The target is the head-tail joining protein from Stenotrophomonas.

Target sequence: MSDADMAFADLHVDLFEVFGRDGTVRRGSADAVPVRVVIEQGVERYGTNGEVVATVTVLSFMSSQWVPSAGDVVAVGAWIKKVEVLDSDDGFVAKAVMYG

Starting binder sequence: QKLLSEKEFRKQLKKIIKFAKKFIRKIKKEGEKNGKDEKLATRLIDFLSEIPKGFAKALKEGEKVRIESNGFVFEFDPKKNDASLTETEEEENQ

Modelled complex:
């Protein structure tokens, strides 16, 4: 199974190569480190009545490269945003909701 | 033979990965044409995370599996070593 885990992790690397963008992430006073991320803007969050209650930006990271935490600062070119919260981590991909 | 099934496992895994990599590029091409790269990428991320489970189930049970997620479909028949990744219709906007 470690061969399978590696193969599917490699598959996610390939996806991030195709769809992702290079950037940096910085935590606290530490030096920024390079990351490759997938950005999705305009993600709708729904209330219990089915109405849109929020629209957020979600960043996806490869979990093996970085697992985001609140306060992390991500820069992709001129786009700079702060992580609000870790949304999910399925062992391949960690997703974060971004401020703003 | 039991040892042979382990070798068959790795062979089928390589085929699935090869097909999935081709599928990723196909979806990228479509996203470029219709300007939906961001949404397609996210949906594909979630879909790819489901494939390992379907693959393992199909091999363990010896039966065809169909995984449908986020407008994408993975099918795998371990008896024929036959895999496909396709799209479903998904345009429910307004």
């Amino acid at each position: 199974m470690s061969d399978a885990d590696m193969a599917f992790a490699d598959l996610h690397v390939d996806l991030f190569e195709v769809f992702g963008r290079d950037g940096t992430v910085r935590r606290g006073s530490a030096d920024a480190v390079p990351v490759r991320v997938v950005i999705e803007q305009g993600v709708e969050r729904y209330g219990t009545n089915g109405e849109v209650v929020a629209t957020v930006t979600v960043l996806s990271f490869m979990s093996s490269q970085w697992v985001p935490s609140a306060g992390d600062v991500v820069a992709v070119g001129a786009w700079i945003k702060k992580v609000e919260v870790l949304d999910s981590d399925d062992g391949f991909v960690a997703k974060a909701v971004m401020y703003g | 033979q039991k040892l042979l099934s382990e070798k068959e496992f790795r062979k089928q895994l390589k085929k699935i990965i090869k097909f999935a990599k081709k599928f990723i590029r196909k979806i990228k091409k479509e996203g470029e044409k219709n300007g939906k790269d961001e949404k397609l990428a996210t949906r594909l991320i979630d879909f790819l995370s489901e494939i390992p489970k379907g693959f393992a189930k199909a091999l363990k049970e010896g039966e065809k599996v169909r995984i449908e997620s986020n407008g994408f479909v993975f099918e795998f028949d371990p008896k024929k070593n036959d895999a496909s990744l396709t799209e479903t219709e998904e345009e429910e906007n307004q």

All structures and binding changes here come from a computational model judging predicted interfaces, and none is measured.

The first mutant changes the binder's Ala20 to Pro and Lys28 to His: predicted binding deteriorates sharply. In the starting design, both sit in helix 1, where Ala20 rests against the target's Leu11 and Lys28 lies along its Val18 and Phe19. The mutant has no reliable placement on the target. Proline lacks a backbone NH and tends to disrupt helices, which makes it a likely culprit, though histidine may contribute. The starting sequence remains the working design.

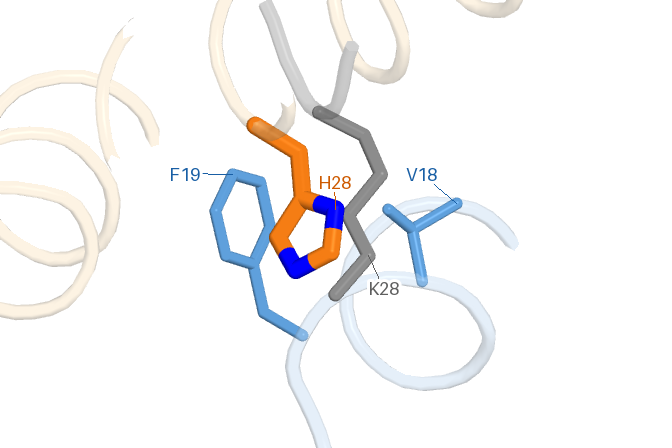
Lys28 to His near the target's Val18 and Phe19, with the old side chain gray, the new one orange and target residues blue. The close-ups each come from a single predicted structure, whose polar contacts are dashed; the text follows the consensus of the predictions, so the two can differ.

Predicted binding after Leu13 to Ala, Ile17 to Leu, Lys39 to Gln and Ile45 to Tyr is greatly reduced, with no dependable bound structure. The binder's Leu13 and Ile17 normally cover the target's Ala7 and Phe8, while Lys39 only grazes its Glu40. Ile45, in binder helix 2, sits among the target's Leu15, Phe16, Val38 and Val93. Alanine gives up nonpolar surface and tyrosine may crowd that pocket, but the effects cannot be separated.

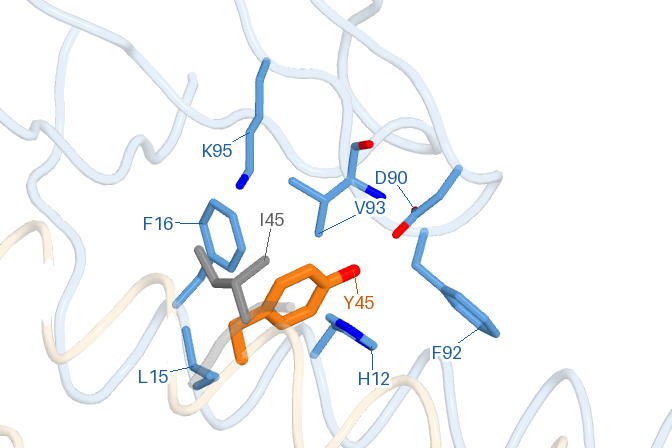
Ile45 to Tyr, overlaid on the earlier pose, with the target's Leu15, Phe16, Val93 and neighbors.

After Phe9 to Ile and Leu13 to Phe, the computed affinity is much lower. Binder position 9 loses only a faint touch on the target's Ala4, and Phe13 meets the same target residues as leucine: Ala4, Ala7 and Phe8. The contacts don't explain a drop this large.

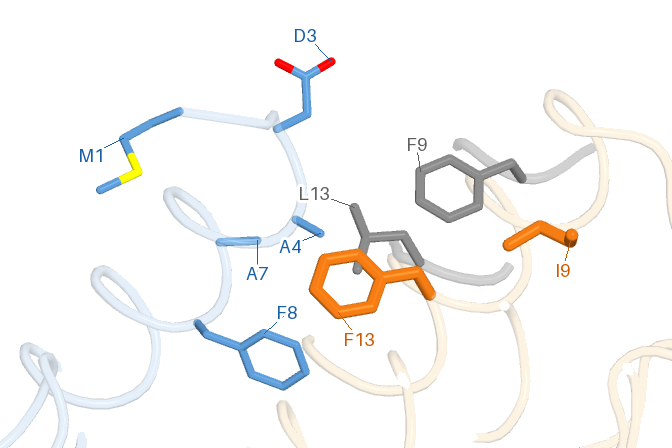
Leu13 to Phe and Phe9 to Ile near the target's Ala4, Ala7 and Phe8.

With Ile24 to Arg, Thr42 to Ile, Leu44 to Gln and Pro52 to Gln, the binder is predicted to hold the target far less firmly, and its position becomes uncertain. The original Ile24 covers the target's Leu11, Leu15, Val18 and Phe19, Leu44 shares the target's Leu15 and Phe19, and Pro52 meets its Phe8 and Phe92. Polar groups probably suit these oily surfaces poorly. Isoleucine at 42 also cannot make threonine's hydrogen bond to the target's Glu40.

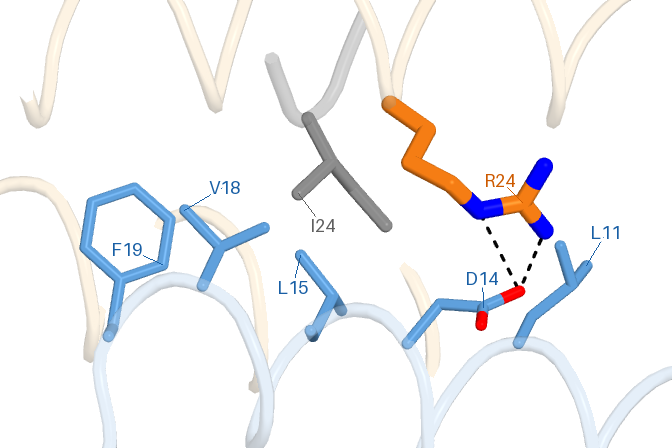
Ile24 to Arg beside the target's Leu11, Leu15, Val18 and Phe19.

Swapped into the working design, Arg10 to Tyr and Ala41 to Trp severely impair predicted binding, leaving no trustworthy complex. The binder's Arg10 only brushes the target's Asp3, whereas Ala41 sits directly against its Phe19. There may simply be no room there for tryptophan.

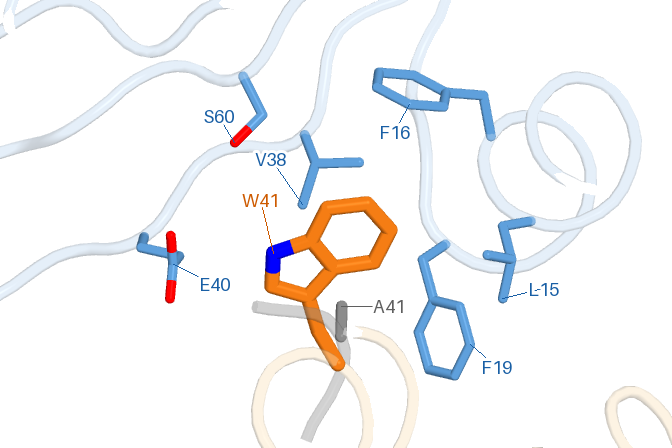
Ala41 to Trp among the target's Phe16, Phe19, Val38 and Glu40.

With Leu48 to Ile and Leu59 to Lys in place, the target is predicted to be engaged better than by the working design. In binder helix 2, Ile48 keeps leucine's contacts with the target's Leu11 and Leu15 and adds its His12. Branching closer to the backbone may fit this stretch of target helix better. Position 59 has no lasting target contact either way, although an indirect effect is possible. Both substitutions enter the working design.

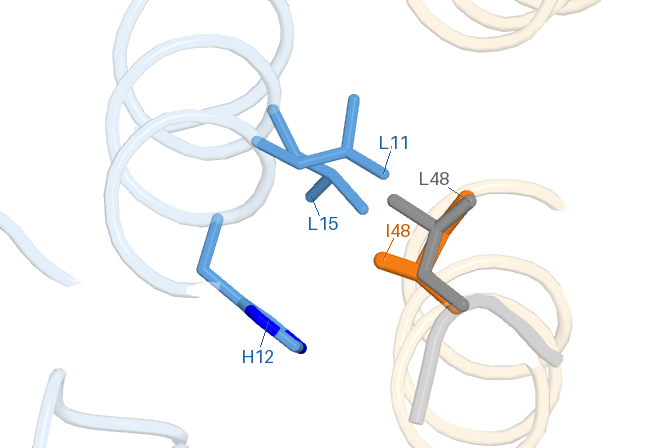
Leu48 to Ile beside the target's Leu11, His12 and Leu15.

Ala41 to Val and Asp46 to Thr: modelled binding falls steeply, and the binder finds no convincing placement. Valine adds bulk against the target's Phe19, as tryptophan did, and neutral threonine cannot keep the binder's salt bridge from Asp46 to the target's Lys95. Either could be responsible.

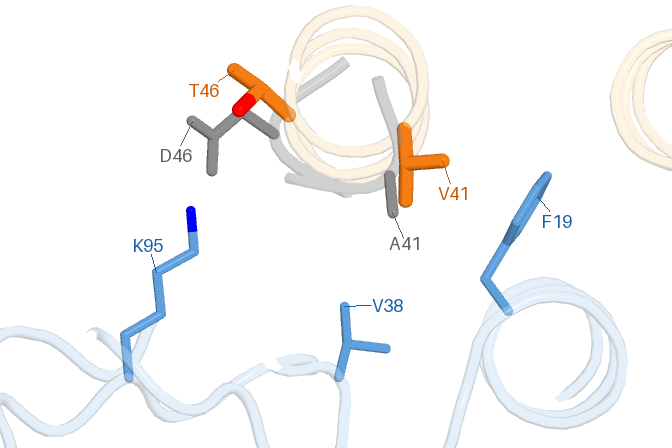
Ala41 to Val and Asp46 to Thr with the target's Phe19, Val38 and Lys95.

Binding after Ala20 to Val and Leu44 to Met is predicted to be much weaker. Val20 still touches the target's Leu11, but the binder's Ile24 loses that contact while Lys21 gains it. Met44 keeps the target's Leu15 and lets go of its Phe19. The binder's Glu6 also comes near the target's Asp3, pairing like charges. A larger residue at 20 may be nudging helix 1 out of place.

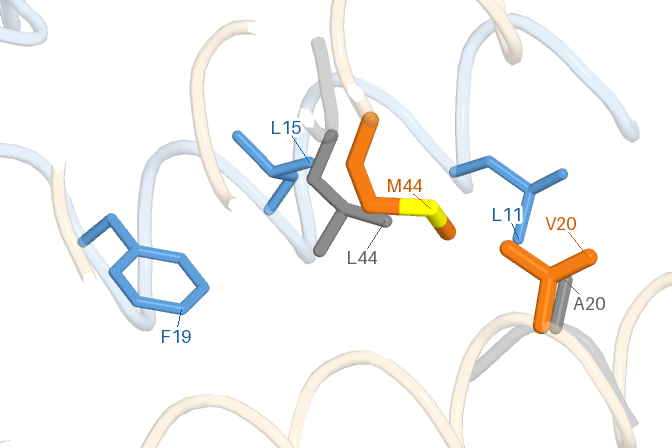
Leu44 to Met and Ala20 to Val near the target's Leu11, Leu15 and Phe19.

After Ala20 to Trp and Pro52 to Trp, the expected affinity is far lower, and no reliable complex emerges. Two compact binder residues, one facing the target's Leu11 and the other its Phe8 and Phe92, become the largest available. Crowding is plausible, especially at 20, where valine also came with a loss.

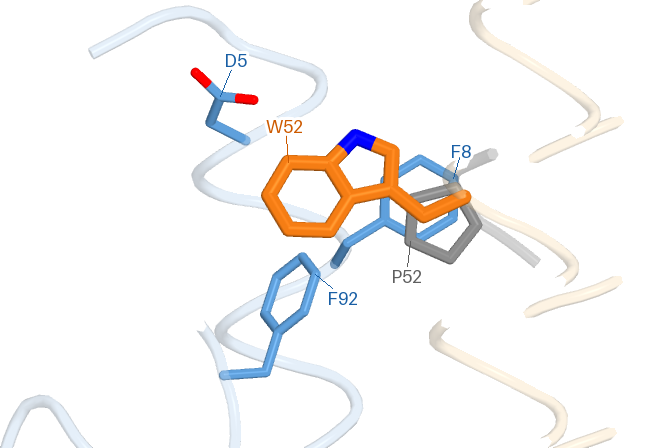
Pro52 to Trp, overlaid on the earlier pose, with the target's Asp5, Phe8 and Phe92.

With Asp37 to Arg and Ile45 to Lys, the modelled binder holds the target much less firmly and has no well-defined position. Its Asp37 was only at the fringe of the target's Phe19. Lys45, however, would put a charge into isoleucine's nonpolar pocket, close to the target's positive Lys95, which seems the likelier problem.

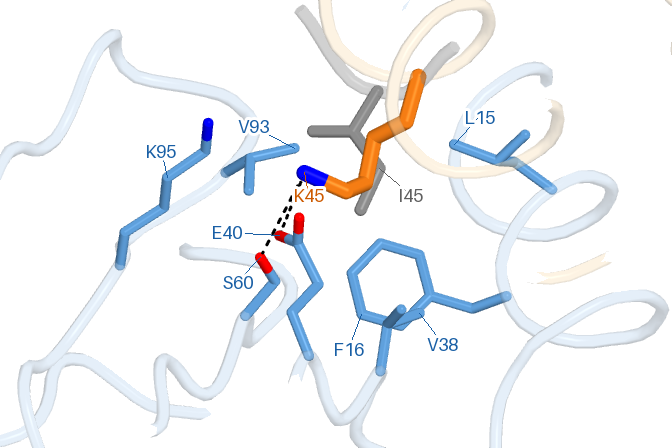
Ile45 to Lys among the target's Leu15, Phe16, Val38, Val93 and Lys95.

Introduced together, Lys11 to Glu, Ala20 to Gly, Ser49 to Gly and Pro52 to Tyr boost predicted binding. The binder's Tyr52 keeps proline's contacts with the target's Phe8 and Phe92, reaches its Ala4 and Asp5, and hydrogen-bonds to that Asp5. An aromatic ring with a polar tip suits two phenylalanines beside an acid, and removing proline may also steady helix 2.

The glycines give contacts up: Gly20 hardly reaches the target's Leu11, and Gly49 loses serine's hydrogen bonds to the target's His12 and Asp90. The binder's Glu11 makes no consistent contact. Elsewhere, its Ile48 trades the target's Leu15 for Phe8, its Phe55 leaves that same Phe8, and its Leu13 gains the target's Asp3. Tyrosine is an appealing explanation, but it is never tested alone. All four are carried forward.

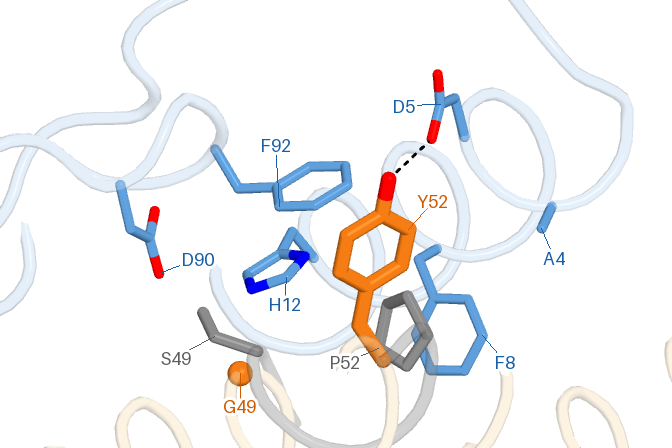
Pro52 to Tyr and Ser49 to Gly with the target's Asp5, Phe8, His12, Asp90 and Phe92.

With Ile17 to Met, Ile27 to Glu, Asp46 to Trp and Tyr52 to Trp in place, predicted engagement is far worse than for the working design. Met17 keeps isoleucine's partners, and Glu27 stays at the edge of the target's Phe19. Trp52 still hydrogen-bonds to the target's Asp5 and meets both phenylalanines, but loses its Ala4. Trp46 abandons the salt bridge to the target's Lys95, and a new one from the binder's Lys39 to the target's Glu40 apparently cannot offset the losses.

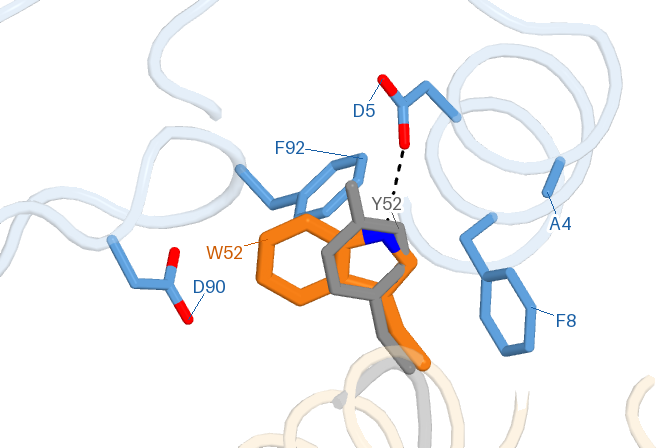
Tyr52 to Trp beside the target's Ala4, Asp5, Phe8 and Phe92.

Ile17 to Gln, Ile24 to Leu, Arg25 to Lys and Lys39 to His: computed binding deteriorates badly. Gln17 only skims the target helix. Leu24 keeps the target's Leu15 and gains its Asp14, but loses Leu11, Val18 and Phe19, while Lys25 drops arginine's salt bridge to that Asp14. His39 gains a hydrogen bond to the target's Glu40, yet the loosening of binder helix 1 seems to matter more. Even conservative substitutions can change reach and shape considerably.

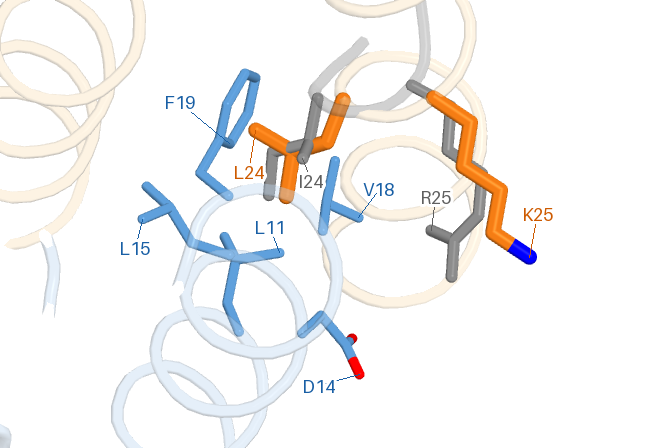
Ile24 to Leu and Arg25 to Lys near the target's Asp14, Leu15, Val18 and Phe19.

Predicted binding after Arg25 to Leu and Ile48 to Val is greatly reduced. Val48 retains all of isoleucine's partners and adds the target's Leu15. Leu25 loses both the salt bridge to the target's Asp14 and the contact with its Val18. The binder's Lys21 takes over that bridge, but its Ile24 slips off the target's Phe19. Arginine may help hold helix 1 in register, though the smaller valine could also cost something.

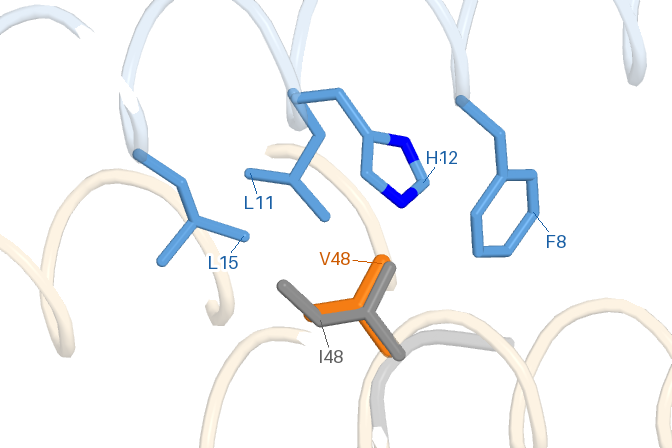
Ile48 to Val with the target's Phe8, Leu11, His12 and Leu15.

After Leu13 to Tyr and Asp46 to Ser, the predicted affinity is lower. Tyr13 keeps the target's Asp3 and Ala4 but loses its Ala7 and Phe8, and Ser46 has only a faint contact with the target's Lys95. Losing both nonpolar cover and a charge pair would account for the decline.

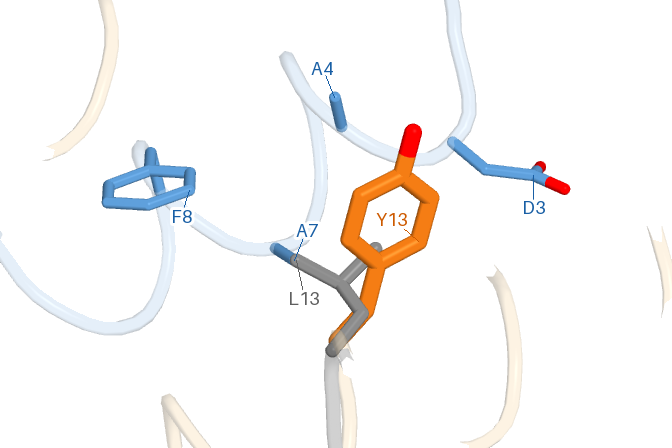
Leu13 to Tyr near the target's Asp3, Ala4, Ala7 and Phe8.

With Lys28 to Val and Glu38 to Gln, the binder is expected to grip the target far less firmly. Val28 still meets the target's Val18 and Phe19. Glu38 lay along the target strand at Ile39 and Glu40, hydrogen-bonding to the backbone of Gln41, whereas Gln38 bonds to the backbone of the target's Phe19 instead. The binder's Arg25 also loses its partners, and its Ile45 leaves the target's Leu15. This suggests that an anchor is gone and the binder has shifted.

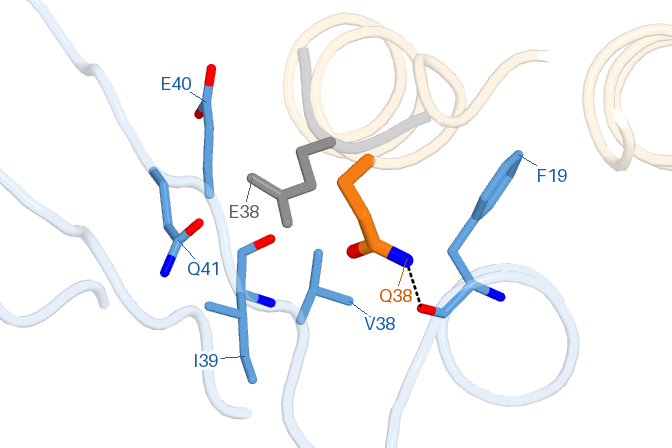
Glu38 to Gln with the target's Phe19, Ile39, Glu40 and Gln41.

Added to the working design, Asp37 to Thr and Glu91 to Ala improve predicted binding. Thr37 settles against the target's Phe19, which aspartate only grazed, and a neutral side chain with a methyl group plausibly suits that ring better. Position 91, in binder helix 3, stays off the interface, though shedding two negative charges may help against an acidic target. The binder's Arg25 loses its contact with the target's Val18. Both substitutions are kept.

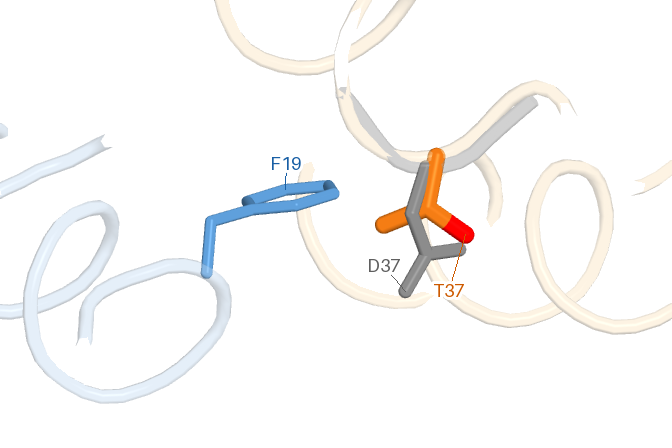
Asp37 to Thr beside the target's Phe19.

With Lys28 to Leu, Thr37 to Ser, Glu38 to Arg and Tyr52 to Val in place, modelled engagement is far worse, and the binder cannot be placed reliably. Ser37 lacks threonine's methyl, Arg38 reverses the charge at the strand anchor, and Val52 has neither a ring nor a hydroxyl for the target's Phe8 and Asp5. Leu28 also replaces the lysine beside the target's Val18 and Phe19, so no single cause stands out.

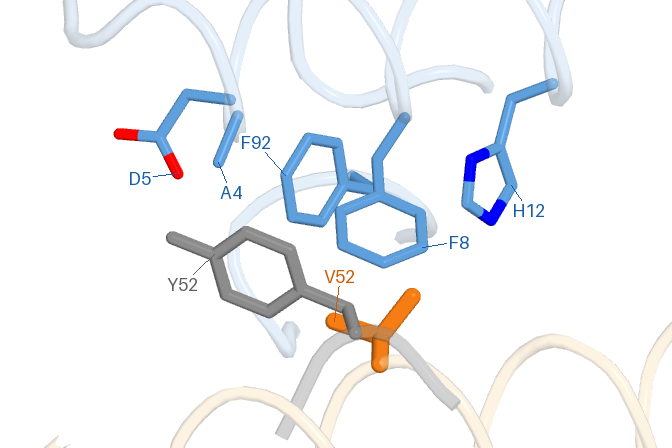
Tyr52 to Val near the target's Ala4, Asp5, Phe8 and Phe92.

The best design therefore carries Lys11 to Glu, Ala20 to Gly, Asp37 to Thr, Leu48 to Ile, Ser49 to Gly, Pro52 to Tyr, Leu59 to Lys and Glu91 to Ala. It has a confidently modelled interface and is predicted to bind far better than the start.

Final binder sequence: QKLLSEKEFREQLKKIIKFGKKFIRKIKKEGEKNGKTEKLATRLIDFIGEIYKGFAKAKKEGEKVRIESNGFVFEFDPKKNDASLTETEEAENQ

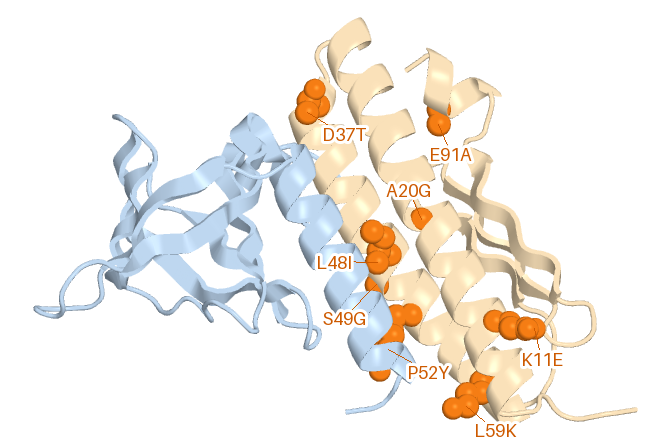
The final complex, with the target pale blue, the binder pale orange and side chains that differ from the start as orange spheres.

The predictions favor two binder helices covering the target's nonpolar stripe of Phe8, Leu11, Leu15 and Phe19. On the binder, that means aliphatic side chains at Leu13, Ile17, Ile24, Leu44, Ile45 and Ile48, small residues at 20 and 41, and neutral threonine at 37. Tyrosine at 52 serves both the target's Phe8 and Phe92 and its Asp5.

Around the rim, the favored design pairs the binder's Arg10, Lys21 and Arg25 with the target's Asp3, Asp10 and Asp14, and its Asp46 with the target's Lys95. Its Glu38 and Thr42 hydrogen-bond to the target strand, and its Lys28 lies over the target's Val18 and Phe19.

Since every substitution comes with others, individual preferences remain inferences. With that caveat, the predictions argue against bulk at binder positions 20 and 41, aromatics at 13 and 45, charges at 24 and 45, and giving up Arg25, Glu38 or Asp46.